Side-chain substitutions in a minibinder against an archaeal regulator

The target is a putative transcriptional regulator from Thermococci, possibly a single domain of the full protein. Its binding site pairs a helix with neighboring strands and offers a largely nonpolar surface.

Target sequence: MPDLDEIDREILLLLKDNARMSLTDIAKKVGLSVMGVKNRIKKLEERGIIEGYSANISLSRLGYDIMAFVEISVEARVRREVAEALQKRKEVIELYEVTGTCDFMAKIVVRNMEELREFLAITLAKMEGIISTQTLLIIRNYRIKFDKLL

Starting 64-residue binder: MDDDMEELELEFEDFDEFFKYMDIFFEYWKKGKIKIIIRQEEGKYRIIVWMEKENLEEILKLLK

Predicted structure:
């Protein structure tokens, strides 16, 4: 693990909470010059500790009211092909290859039950090499932040 | 209260029949009154639900 000092950790916390915070405001909070903050952020980016910046988007406000985890078991010889096909689906917003009782864990979003039906019938039932699936409808997202690790 | 939760497992070979039940269970899911697992294996579809006995009895009446 790259050594991070306390100022680096505070910068990460500030940016995780508000990536649009100005360099001036960050500098005030951590007790550095603007250039000092800029240089630290640049190094965090160059080291890959900051991987990028993006907006947090509410899919529910865009009408995606159903979220689910899908456990997917596949035949070994077509595992790569299935992963590539899943990555192309608009419904799949996260995809993980896992150890255990299944090969992949996907997180999907759809707007309604008709779209869930289409995903299950078209994507999963017709995809060559899928042995079995298990879909777990998400009832509640507790939205835990990892800032305690910083 | 939560000591009335019962498990029901339903199995279907017909996708349309399976999804007819899912439409019914979805109304309870929207209210947070049900946990649902959907399993697909070997051309079969299974719905596994946990819900209060009262709601389950209501659903079984709808299904005749």
């Amino acid at each position: 693990m790259p050594d991070l000092d306390e100022i680096d950790r505070e910068i990460l916390l500030l940016l995780k909470d508000n990536a649009r915070m100005s360099l001036t405001d960050i500098a005030k909070k951590v007790g550095l010059s603007v250039m000092g903050v800029k240089n630290r952020i640049k190094k965090l980016e160059e080291r890959g500790i900051i991987e990028g910046y993006s907006a947090n988007i509410s899919l529910s406000r865009l009408g995606y009211d159903i979220m689910a985890f899908v456990e997917i078991s596949v035949e070994a010889r077509v595992r790569r092909e299935v992963a590539e096909a899943l990555q192309k689906r608009k419904e799949v917003i996260e995809l993980y290859e896992v150890t255990g009782t299944c090969d992949f864990m996907a997180k999907i979003v759809v707007r309604n039950m008709e779209e869930l039906r289409e995903f299950l019938a078209i994507t999963l039932a017709k995809m060559e090499g899928i042995i079995s699936t298990q879909t777990l409808l998400i009832i509640r997202n507790y939205r835990i932040k990892f800032d305690k690790l910083l | 209260m939560d000591d009335d939760m019962e498990e029901l497992e339903l199995e279907f070979e017909d996708f349309d029949e399976f999804f007819k039940y899912m439409d019914i269970f979805f109304e309870y899911w929207k209210k947070g009154k049900i946990k649902i697992i959907i399993r697909q294996e070997e051309g079969k579809y299974r719905i596994i639900v946990w819900m209060e006995k009262e709601n389950l009895e209501e659903i079984l009446k709808l299904l005749k």

The binder's first helix lies against target Met113, Leu116, Arg117, Leu120 and Ala121 and reaches Ile66 and Leu137. Its second strand runs alongside target Ser132 to Leu137, joined by backbone hydrogen bonds.

All structures and binding effects described here come from prediction, not experiment. Every substitution is in the binder, and each mutant is compared with the parent sequence, the best design up to that point.

What happens with D16W, K35M, I37T and E42F together? Binder Asp16 forms a salt bridge with target Arg117, and Ile37 rests on target Gln134 and Leu136. Lys35 and Glu42 only graze target Ile139 and Ile131, respectively.

Result: The calculation strongly disfavors this mutant and finds no reliable binding mode. Losing the salt bridge may contribute, but the four effects cannot be separated.

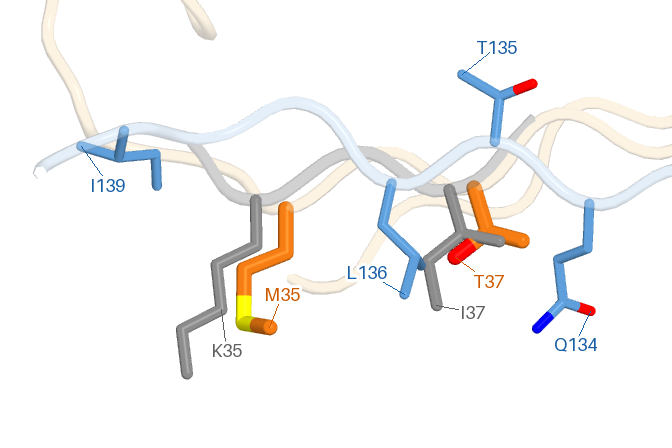
I37T and K35M near target Gln134, Thr135, Leu136 and Ile139, with old side chains in gray, new ones in orange and target residues in blue. Dashes in these pictures mark polar contacts in a single prediction; the text goes by what most predictions agree on, which may be fewer bonds.

How does I38L fare? Binder Ile38 packs against target Thr135, and their backbones share a hydrogen bond.

Result: Predicted stability is essentially unchanged, and the parent stays. Leucine keeps both interactions, as suits a similar nonpolar side chain, although binder Phe18 loses contact with target Leu120.

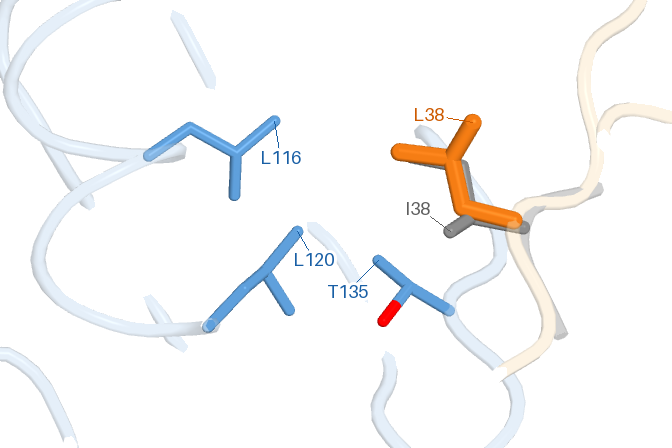
I38L beside target Leu116, Leu120 and Thr135.

What does Q40M do? Binder Gln40 makes a backbone hydrogen bond with target Thr133.

Result: The substitution is predicted to destabilize the complex, leaving its arrangement uncertain. Methionine can make the same backbone bond, so the contacts offer no explanation.

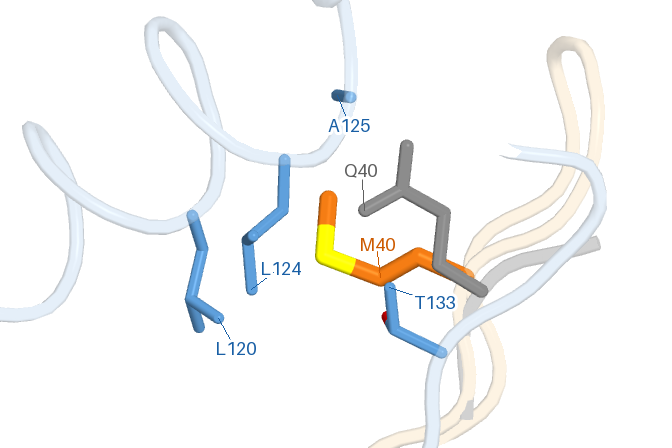
Q40M with target Leu120, Leu124, Ala125 and Thr133.

What is the effect of D16E, which lengthens the binder side chain paired with target Arg117?

Result: Glutamate is disfavored by the calculation, and no dependable placement emerges. Since the charge is preserved, the geometry of the shorter aspartate probably matters.

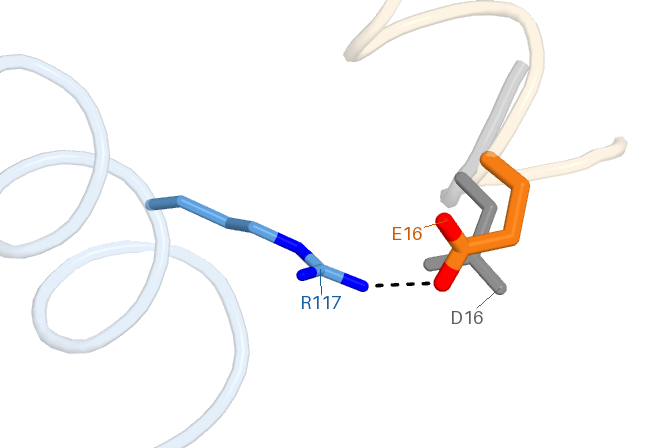
D16E next to target Arg117.

What follows from M22Q and F26Q? Both original binder residues lie against target Met113, and Phe26 also touches Ile66.

Result: The pair is predicted to destabilize the complex, with no clear binding mode. Polar amides probably suit this greasy patch poorly, though either substitution could be responsible.

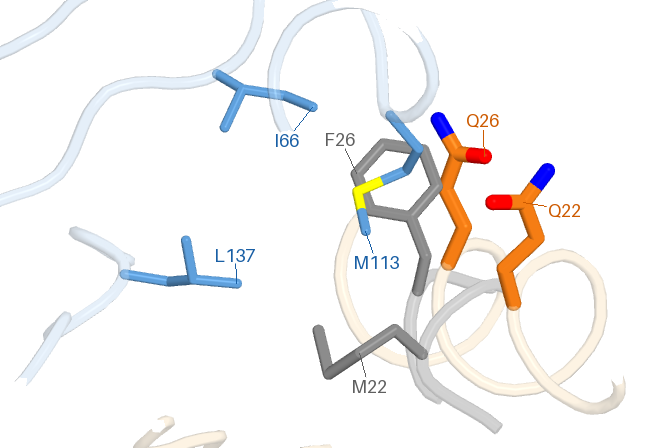
M22Q and F26Q, overlaid on the parent's pose, with target Ile66, Met113 and Leu137.

How do F18Y, I34L, Q40L and E42R perform together? Binder Phe18 contacts target Leu120, and Gln40 bonds to the backbone of target Thr133. Ile34 and Glu42 just brush target Ile139 and Ile131.

Result: This combination is heavily disfavored by the calculation. Without a trustworthy model of the complex, the cause remains open.

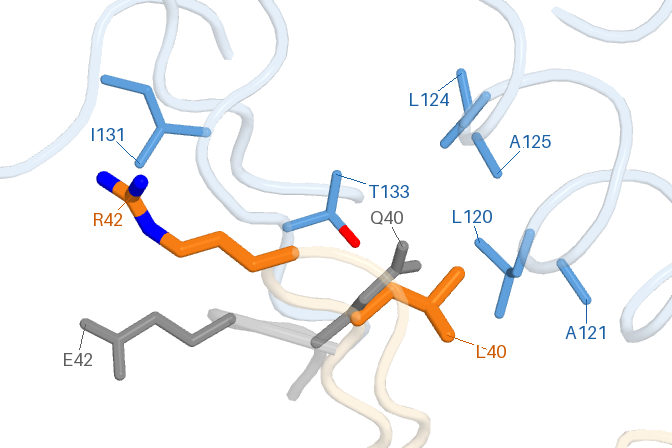
Q40L and E42R near target Leu120, Ala121, Leu124, Ala125, Ile131 and Thr133.

What about F26Y, W29F, I37V and I38L? Binder Phe26 touches target Ile66 and Met113, and Trp29 touches Ile66 and Leu137. On the binder strand, Ile37 meets target Gln134 and Leu136, while Ile38 pairs with Thr135.

Result: The set is predicted to stabilize the complex and becomes the parent sequence. Tyr26 adds target Leu137 to its contacts, and Phe29 trades Ile66 for Ile139. Val37 and Leu38 keep their predecessors' partners, while binder Phe18 again leaves target Leu120. The rearranged rings may cover the nonpolar surface better. I38L was neutral alone, but none of the other three can be singled out.

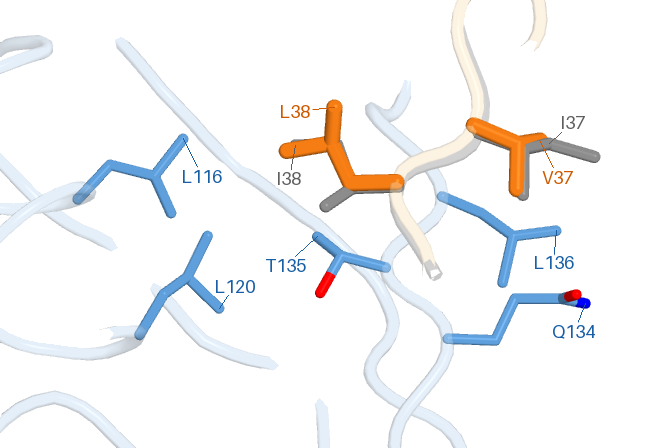
I38L and I37V with target Leu116, Leu120, Gln134, Thr135 and Leu136.

How does the complex respond to F19L, I36V, Q40D and E42M? Binder Phe19 spans target Met113, Leu116 and Arg117, and Ile36 contacts Leu137. Gln40 pairs with target Thr133, while Glu42 hardly reaches Ile131.

Result: Substantial destabilization is predicted, with no convincing pose. Shrinking two nonpolar side chains and placing a charge near target Leu120 are both plausible costs.

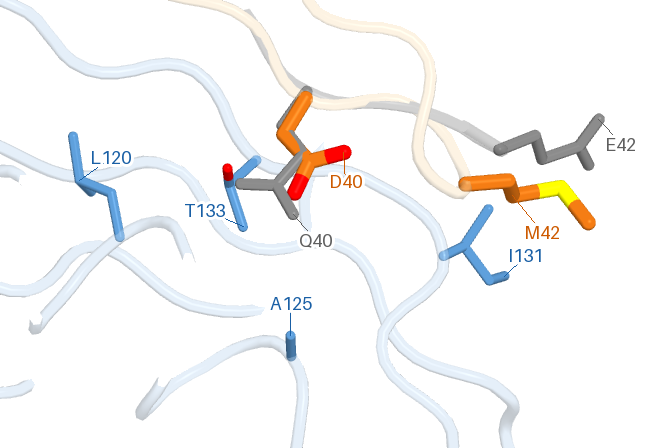
Q40D and E42M near target Leu120, Ala125, Ile131 and Thr133.

What does R39L change? Binder Arg39 both packs against target Gln134 and hydrogen-bonds to it.

Result: The calculation disfavors leucine. It preserves the packing, but its side chain cannot form hydrogen bonds, which likely accounts for the difference.

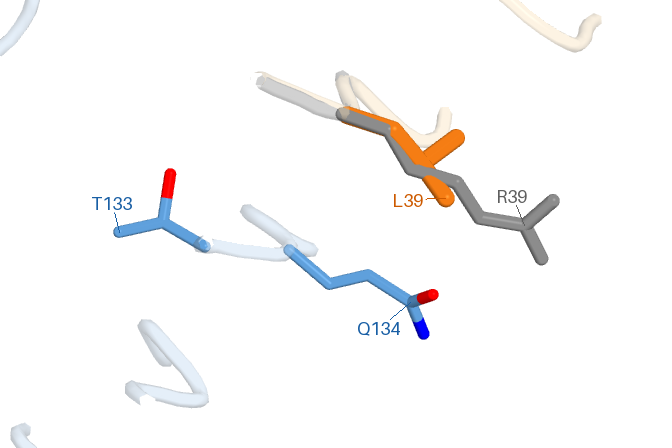
R39L beside target Thr133 and Gln134.

What comes of D16W with L38T? Binder Asp16 supplies the salt bridge to target Arg117, and Leu38 has packing and backbone contacts with Thr135.

Result: The mutant is predicted to destabilize the complex greatly. Trp16 leans on target Arg117 without pairing with its charge, and Thr38 retains only the backbone bond. The lost salt bridge and the smaller, more polar residue at 38 may both matter.

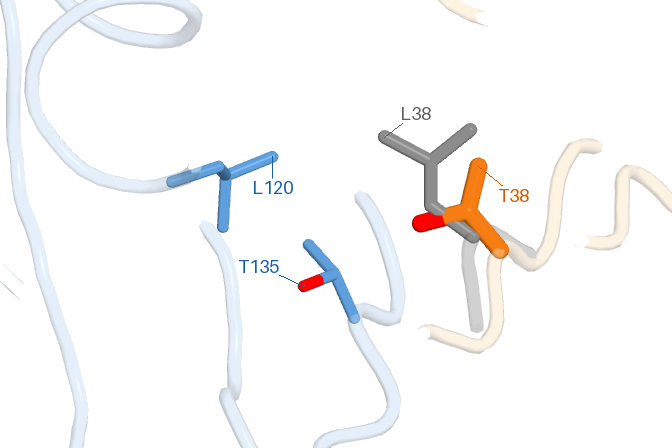
L38T with target Leu120 and Thr135.

How do F15Y, F19Y, F29L and Q40M fare? Binder Phe15 covers target Arg117, Leu120 and Ala121; Phe19 covers Met113, Leu116 and Arg117; and Phe29 covers Leu137 and Ile139. Gln40 bonds to the backbone of target Thr133.

Result: These substitutions are strongly disfavored by the calculation, and the binder's position becomes uncertain. Burying new hydroxyl groups or giving up a ring could be costly, but neither is tested separately.

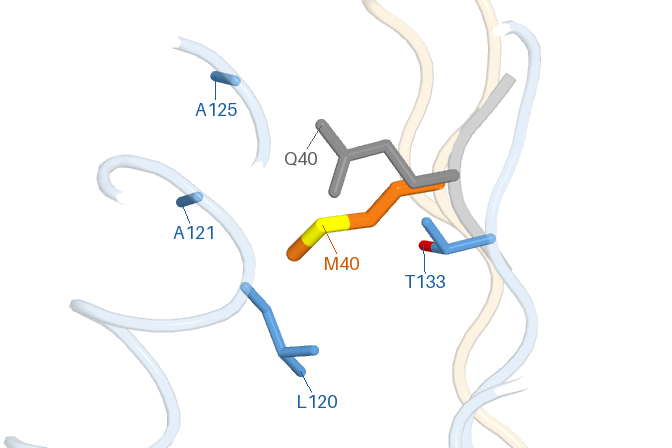
Q40M near target Leu120, Ala121, Ala125 and Thr133.

What is the effect of I36L, at a binder position that rests on target Leu137?

Result: The calculation is indifferent, so the parent is retained. Leucine makes the same contact, suggesting that either branching pattern fits.

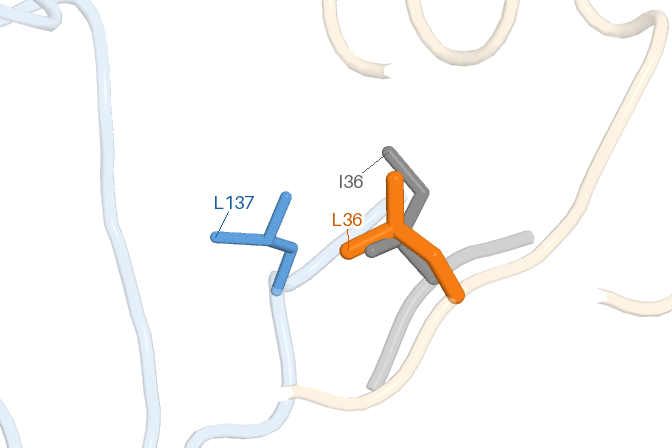
I36L against target Leu137.

What happens with D23L, Y26K, I36Y and L38F? Binder Asp23 skims target Met113, and Tyr26 packs on Ile66, Met113 and Leu137. Ile36 and Leu38 contact target Leu137 and Thr135, respectively.

Result: A large destabilization is predicted, and no reliable complex forms in the model. Lysine may be ill-suited to the nonpolar patch, and the new rings may crowd the strand.

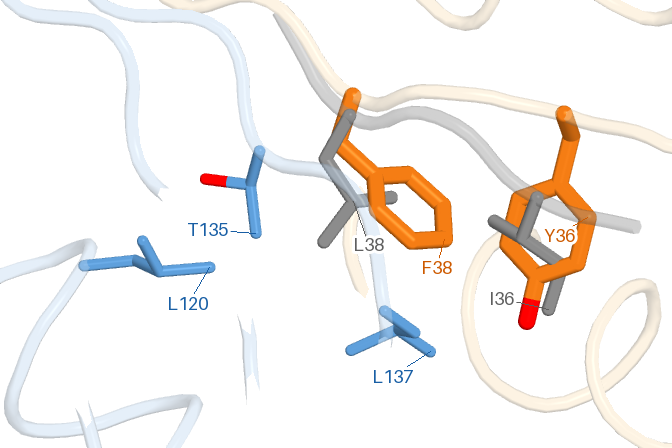
L38F and I36Y with target Leu120, Thr135 and Leu137.

How do K35M, L38K, R39E and Q40E perform? In the parent, binder Lys35 packs on target Ile139, while Leu38, Arg39 and Gln40 hydrogen-bond to target Thr135, Gln134 and Thr133, respectively.

Result: The calculation strongly disfavors the set and cannot place the binder with confidence. New charges at 38 and 40, near target Leu120, are possible culprits.

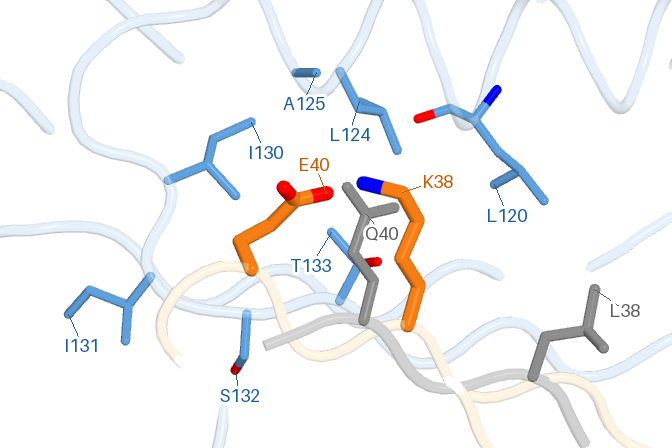
L38K and Q40E, overlaid on the parent's pose, with target Leu120, Leu124, Ala125 and Ile130 to Thr133.

What does M22A do? Binder Met22 now lies against target Met113 and Leu137.

Result: Alanine is favored by the calculation and is carried forward. It scarcely touches target Met113, and binder Leu38 loses its packing on Thr135, so the contacts do not explain the gain. A small residue may let its neighbors settle more comfortably.

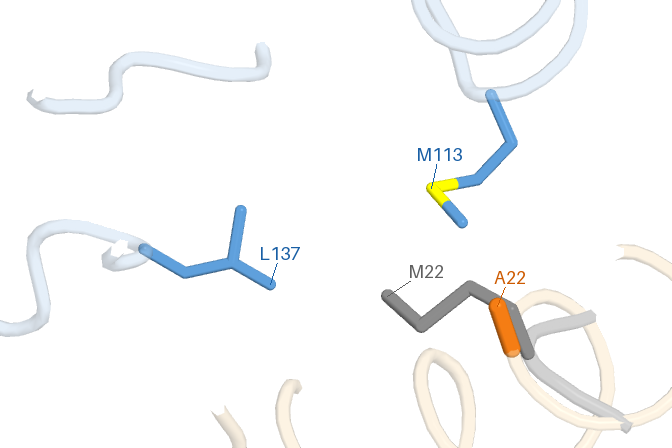
M22A near target Met113 and Leu137.

What follows from F19W with Q40M? Binder Phe19 sits on target Met113, Leu116 and Arg117, and Gln40 shares a backbone bond with Thr133.

Result: The pair is predicted to stabilize the complex and joins the parent sequence. Trp19 and Met40 keep those interactions, and both reach target Leu120, which binder Phe15 no longer touches. Fuller coverage of that leucine may be the reason. Q40M alone was disfavored in the starting design, so methionine may depend on its new surroundings, or Trp19 may supply the gain.

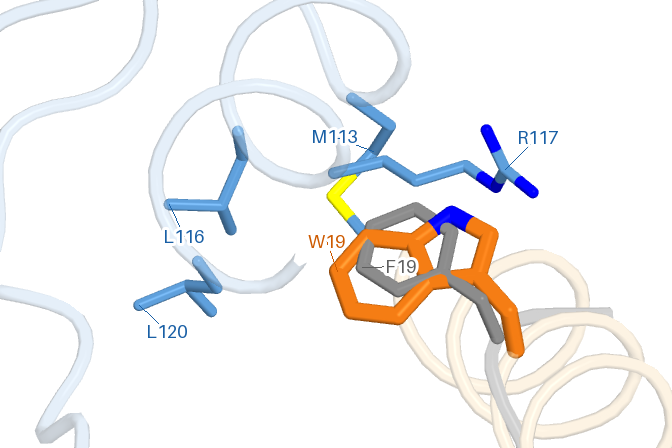
F19W with target Met113, Leu116, Arg117 and Leu120.

The best design overall carries F19W, M22A, F26Y, W29F, I37V, I38L and Q40M. The calculation favors it far above the start and models its interface with confidence.

Final binder: MDDDMEELELEFEDFDEFWKYADIFYEYFKKGKIKIVLRMEEGKYRIIVWMEKENLEEILKLLK

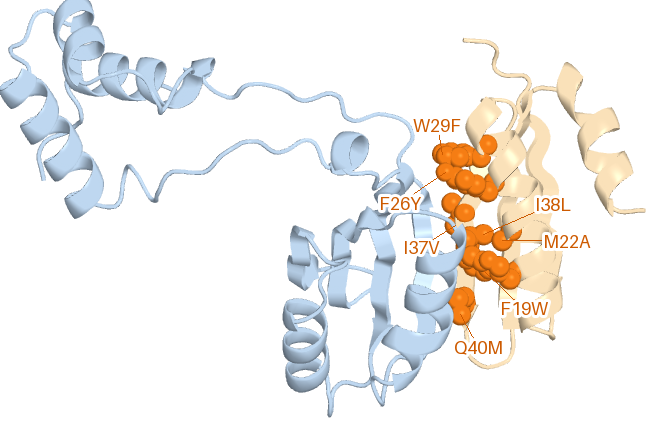
The whole final complex, with the target pale blue, the binder pale orange and side chains that differ from the start as orange spheres.

For this target, the predictions favor aromatic residues along the binder helix: Phe15 over target Arg117 and Ala121, Trp19 across Met113 to Leu120, and Tyr26 and Phe29 around Leu137. They prefer alanine to methionine at binder position 22, and aspartate at 16 to pair with target Arg117.

On the binder strand, the favored pattern is isoleucine or leucine at 36 and 38, backbone bonds from 38 and 40 to target Thr135 and Thr133, and Arg39 hydrogen-bonding to target Gln134. Met40 appears in a favored design only alongside Trp19 and the earlier accepted substitutions. The predictions argue against replacing Asp16 or removing the hydrogen bond at 39. More tentatively, because the evidence comes from combined substitutions, they discourage charged or strongly polar side chains at 22, 26 and 38, charges at 40, and rings at 36 and 38.